# Shaping a minibinder for a DUF7662 protein

Our target was a DUF7662 domain-containing protein from Alphaproteobacteria.

Target sequence: MSKYDPLRRFLRRRGTKDVLLTFNEIERIIGGFLPKAAEAPGWWSNTQSPERNRIQSAAWLDAGYHAEPCKERERIRFRQNIDPK

Starting minibinder: SQRERDLAFARRMADAIRRAIESDSPEASYLIRRGKDALRSYPPSPEVEERMAELIRLNEENQRRLRERAQ

Nothing was measured at the bench, so every structure and every change in binding here was a computed prediction.

## The target's Gly31 to Lys36 stretch

We began with Leu31Pro/Arg34Trp, in the binder's second helix. Both original residues rested against target Phe33, and Arg34 also touched target Phe23, hydrogen-bonded to Asn24 and formed salt bridges with Glu27 and Glu74. Basically, the pair pushed predicted binding downward. No reliable pose emerged. Proline may have disrupted the helix, and tryptophan could not replace the charge, but either might have been responsible.

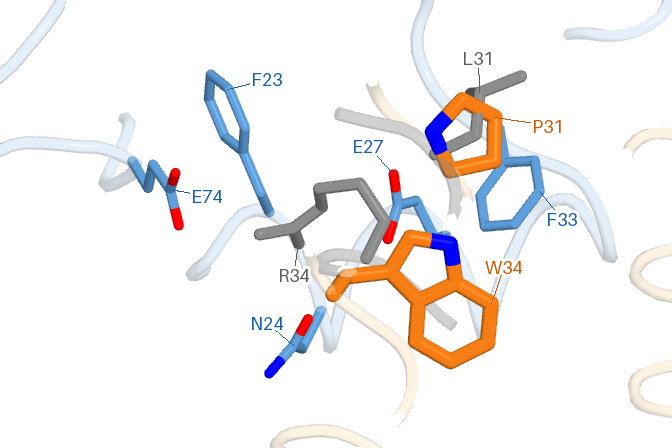
Leu31Pro/Arg34Trp is overlaid on the earlier pose, with old side chains gray, new ones orange, and target Phe23, Asn24, Glu27, Phe33 and Glu74 blue. In every panel, a dashed line is a polar contact in that particular model; the description keeps to bonds found in a majority of the models.

Next came Tyr30Phe, in the same helix. The tyrosine lay against target Pro35, Lys36 and Glu39 and hydrogen-bonded to the backbone of Leu34. Relative to the baseline, still our starting design, Tyr30Phe was predicted to bind worse. Its placement became uncertain. Only a hydroxyl had gone, which suggested that the hydrogen bond helped anchor the ring.

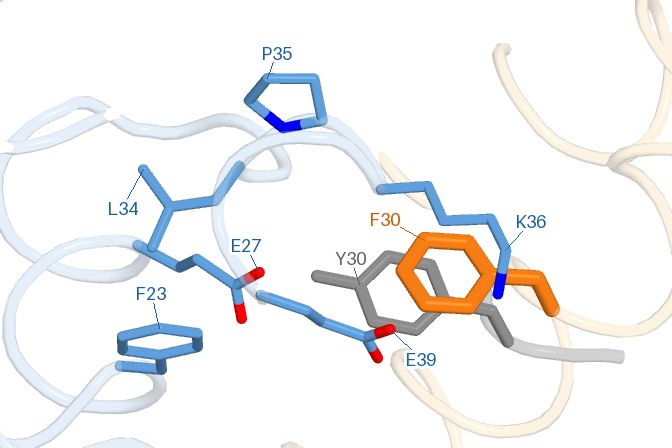
Tyr30Phe is shown with target Leu34, Pro35, Lys36 and Glu39.

Arg12His/Ala16Gly took us to the first helix, where Arg12 hydrogen-bonded to the backbone of target Gly31 and Ala16 touched target Phe33. For the binder carrying both, modelled association was disfavored relative to the baseline. There was no trustworthy pose to inspect. Histidine may have been too short, or glycine may have loosened the helix.

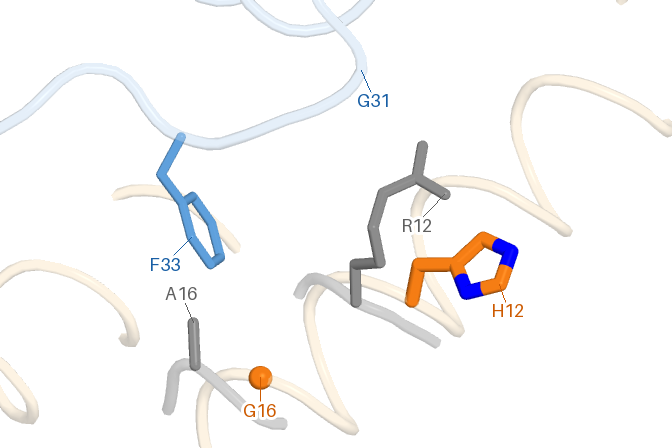
Arg12His/Ala16Gly appears beside target Gly31 and Phe33.

Phe9Leu/Ile21Val also fell in the first helix. Phe9 lay across target Glu27, Gly31 and Gly32, while Ile21 had no lasting contact. Basically, these mutations pushed predicted binding sharply upward, and this became the baseline. Leu9 sat against target Arg28 and Gly31, and binder Met13 now reached target Glu27. The smaller leucine perhaps let the helix seat better, although we could not separate its effect from the valine's.

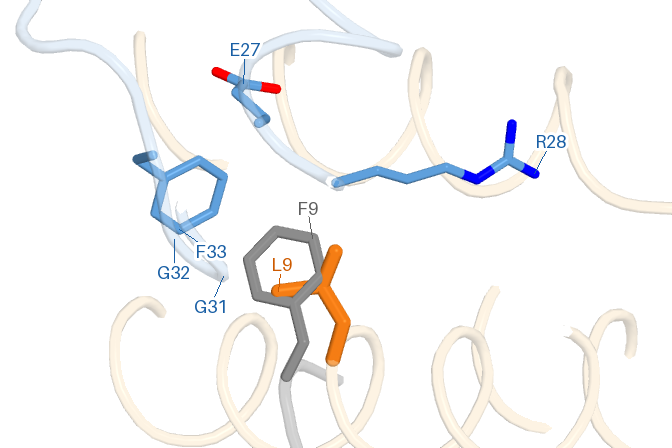
Phe9Leu is shown among target Glu27, Arg28, Gly31, Gly32 and Phe33.

The following round, Leu9Tyr/Tyr30Met, replaced that leucine along with Tyr30, which now hydrogen-bonded to the backbones of target Leu34 and Pro35. Relative to the new baseline, the variant was expected to bind far worse. It found no convincing position. Restoring a bulky ring at binder position 9 and losing the hydroxyl at 30 were both plausible causes.

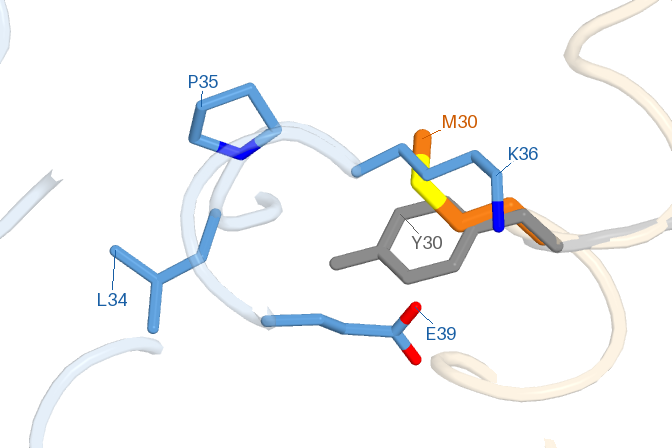
Tyr30Met is overlaid on the earlier pose beside target Leu34, Pro35, Lys36 and Glu39.

Then came Glu27His/Gly35Leu, in the second helix. The binder's Glu27 only grazed target Lys36, and its Gly35 only grazed target Phe33. For this binder, computed association was strongly disfavored relative to the baseline. The pose was unresolved, but histidine may have cost an attraction to the lysine, and leucine may have lacked room.

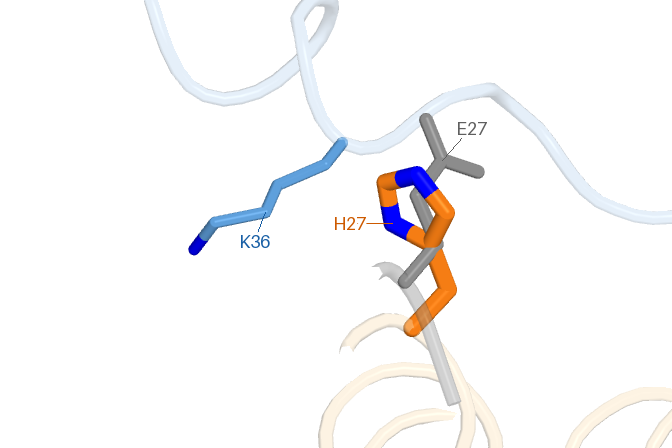
Binder mutation Glu27His is shown with target Lys36.

Ile17Met changed a single first-helix residue that leaned on target Phe33. Basically, it drove predicted binding steeply downward. Methionine still touched that ring, so the contacts did not explain the loss. Perhaps a longer, more flexible chain fitted the space poorly.

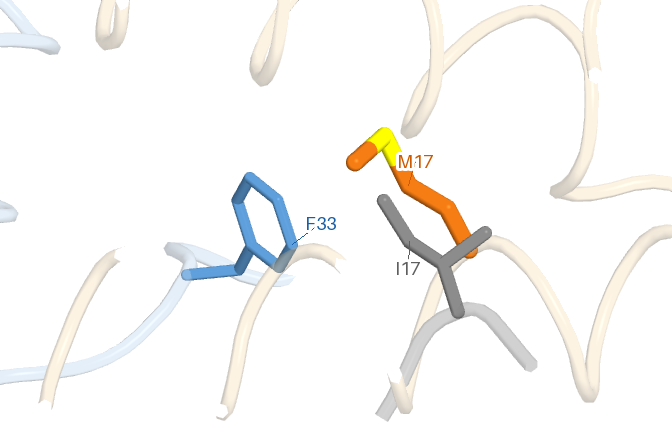
Ile17Met appears next to target Phe33.

## The target's acidic side chains and neighboring loop

In the second helix, Asp37Gln replaced an aspartate that made a backbone hydrogen bond with target Asn24 and sat near the like charge of target Glu74. Relative to the baseline, it was predicted to bind worse. Gln37 hydrogen-bonded to that glutamate, and binder Ser41 gained a backbone hydrogen bond with target Arg28. The Asn24 bond disappeared, but these contacts gave no clear reason for the decline.

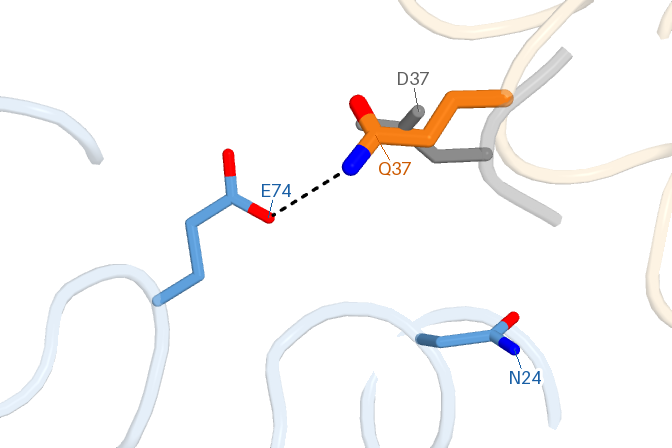
Asp37Gln is shown with target Asn24 and Glu74.

Arg12Asp/Arg33Gln exchanged two binder arginines. Arg12 bonded to the backbone of target Gly31, while Arg33 formed salt bridges with target Glu39 and Glu74, close to the positive Lys36. For the binder carrying this pair, predicted association fell far below the baseline. No dependable pose remained. Making the binder more negative probably suited this acidic patch badly.

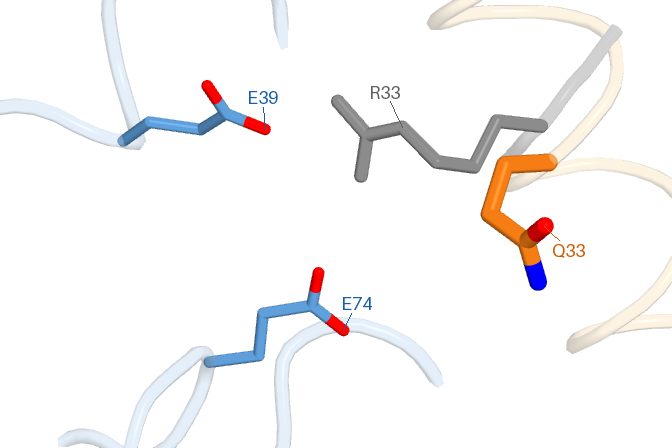
Arg33Gln appears with target Glu39 and Glu74.

Met13Leu/Arg33Glu changed that same salt-bridging arginine, plus the first-helix methionine lying against target Glu27 and Phe33. Basically, this sent modelled binding far downward. The binder could not be placed with confidence. Its new glutamate would presumably have repelled target Glu39 and Glu74, though the branched leucine may also have fitted poorly.

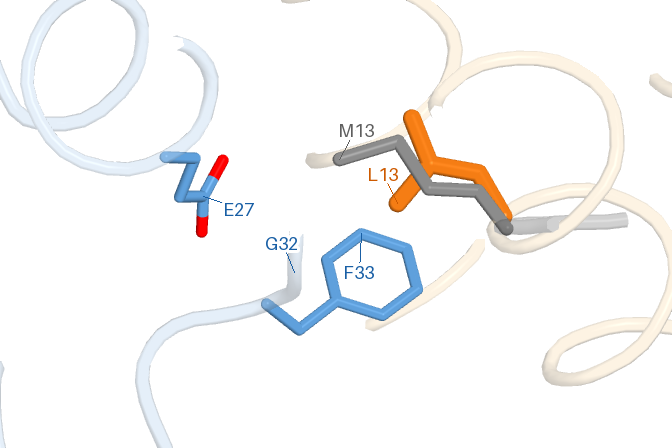
Met13Leu is shown beside target Glu27, Gly32 and Phe33.

Met13Phe/Tyr30Phe revisited that methionine and the tyrosine bonded to the target's backbone. Relative to the baseline, the pair was expected to bind far worse. Phe13 touched target Gly32 and Phe33 but missed Glu27. Phe30 kept its contacts with target Pro35, Lys36 and Glu39, without the hydrogen bonds, and binder Arg33 no longer sat near that lysine. This fitted our earlier reading of the hydroxyl, although Phe13 may have added to the loss.

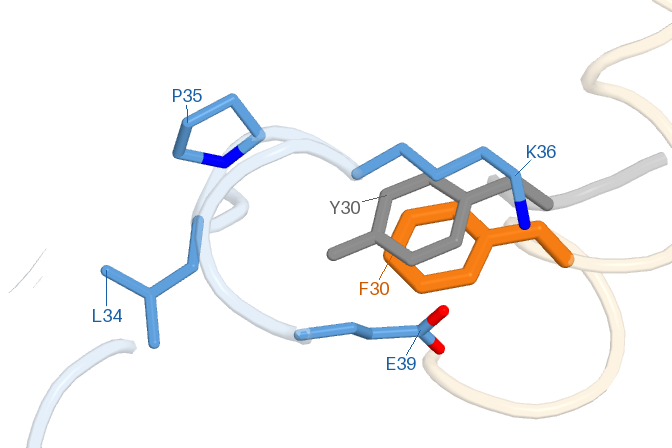
Tyr30Phe appears among target Leu34, Pro35, Lys36 and Glu39.

## The target's Asn24 to Phe33 stretch

Ser41Tyr enlarged a residue at the end of the second helix that just brushed target Asn24 and Arg28. For the binder carrying it, computed association was disfavored relative to the baseline. The tyrosine pressed against target Asn24, but binder Asp37 lost its bond there. Binder Met13 also left target Glu27, and binder Arg34 left target Phe23. The ring may have wedged the surfaces apart.

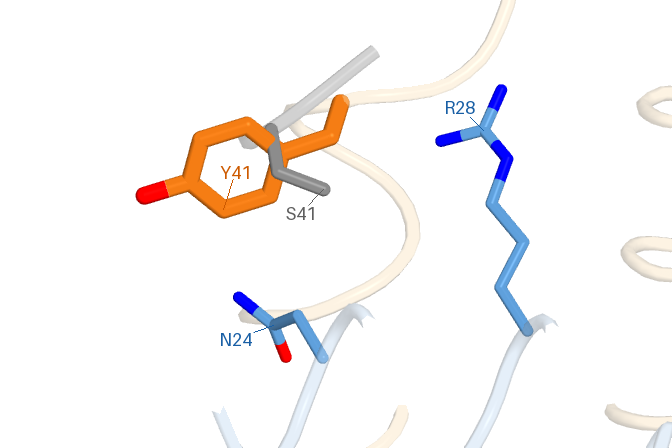
Ser41Tyr is shown with target Asn24 and Arg28.

Ile17Val returned us to the isoleucine against target Phe33. Basically, it pushed predicted binding upward, and it joined Phe9Leu/Ile21Val in the baseline. Valine kept the ring contact. Binder Glu27 now settled against target Lys36, and binder Arg33 was no longer close to that like charge. Taken with the methionine result, this suggested that a short, branched side chain allowed better seating.

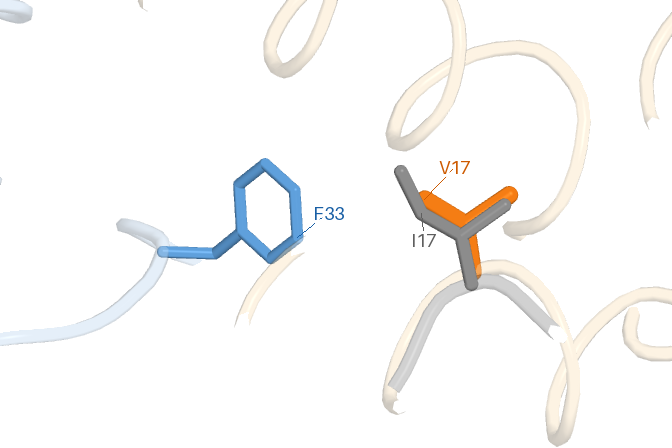
Ile17Val appears next to target Phe33.

The next round was Ala38Gly/Tyr42Met. Ala38, in the second helix, skimmed target Asn24 and Glu27, while Tyr42, in the following loop, rested on target Arg28. Relative to the baseline, the pair was predicted to bind about the same, and it was not kept. Gly38 still skimmed Asn24, and Met42 made no persistent contact, so the tyrosine's contact seemed dispensable here.

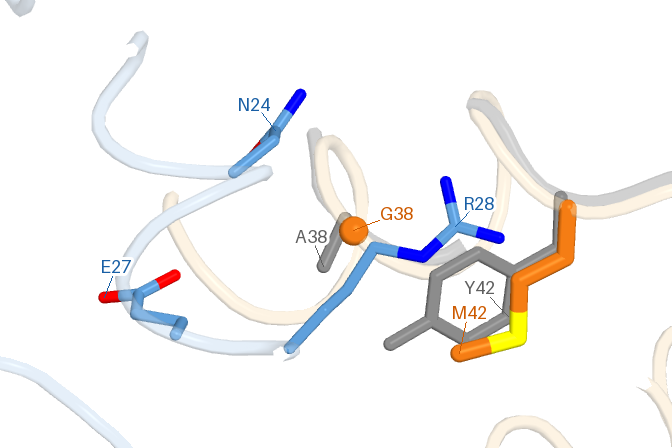
Ala38Gly/Tyr42Met is shown with target Asn24, Glu27 and Arg28.

Ala38Gly/Ala53Gln paired the same glycine with a change in the third helix, where Ala53 had no regular contact with the target. For this binder, modelled association was heavily disfavored relative to the baseline. Its pose was uncertain. Since glycine had been tolerated in the previous round, the glutamine or the combination may have disturbed the binder's fold.

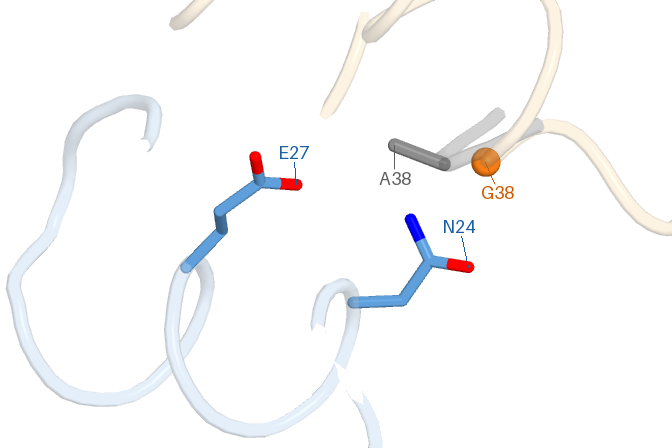
Ala38Gly appears beside target Asn24 and Glu27.

Leu7Glu/Ala38Gly combined that glycine with a mutation of Leu7, a first-helix residue without a stable target contact. Basically, the pair pushed predicted binding sharply downward. Glu7 gained no lasting contact, Gly38 grazed target Asn24, and binder Ser41 gained a hydrogen bond to that asparagine. None of this accounted for the drop, though added negative charge or a less stable fold might have.

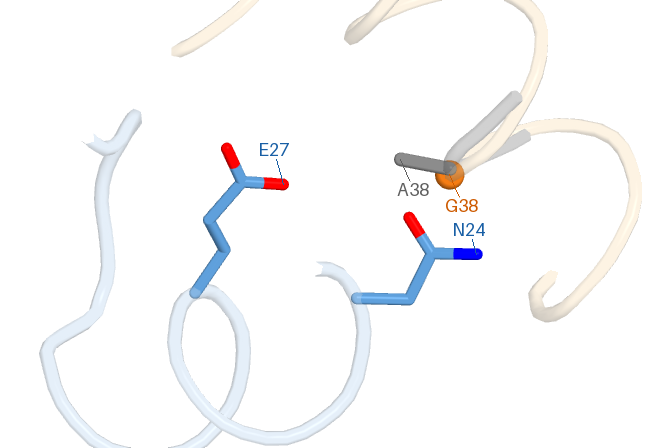
Ala38Gly is shown with target Asn24 and Glu27.

## The interface as a whole

The best design carried Phe9Leu/Ile17Val/Ile21Val. It was predicted to bind far better than the start, with a confidently modelled interface.

Final sequence: SQRERDLALARRMADAVRRAVESDSPEASYLIRRGKDALRSYPPSPEVEERMAELIRLNEENQRRLRERAQ

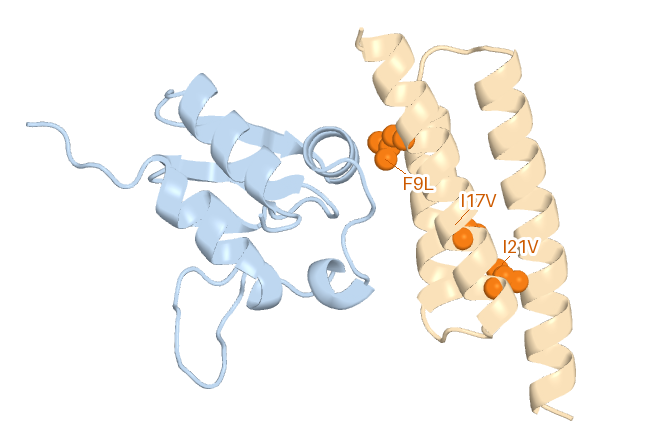
The final complex shows the target in pale blue and the binder in pale orange, with the Phe9Leu/Ile17Val/Ile21Val side chains as orange spheres.

So what did this target want? The predictions favored modestly sized nonpolar side chains around target Phe33, supplied by binder Met13, Ala16, Val17 and Leu31, with Leu9 against target Arg28 and Gly31. They favored tyrosine at binder position 30, its hydroxyl reaching the target's backbone. They also favored keeping three binder arginines: Arg12 for the backbone of target Gly31, Arg33 for target Glu39 and Glu74, and Arg34 for target Glu27 and Glu74. Of these positions, only 17 and 30 were tested alone, so the others rested on contacts and paired mutations.

The predictions argued against removing that hydroxyl, or placing methionine at binder position 17, glutamine at 37 or tyrosine at 41. Less directly, they warned against added negative charge, a mid-helix proline, and assuming that positions away from the interface were free to change.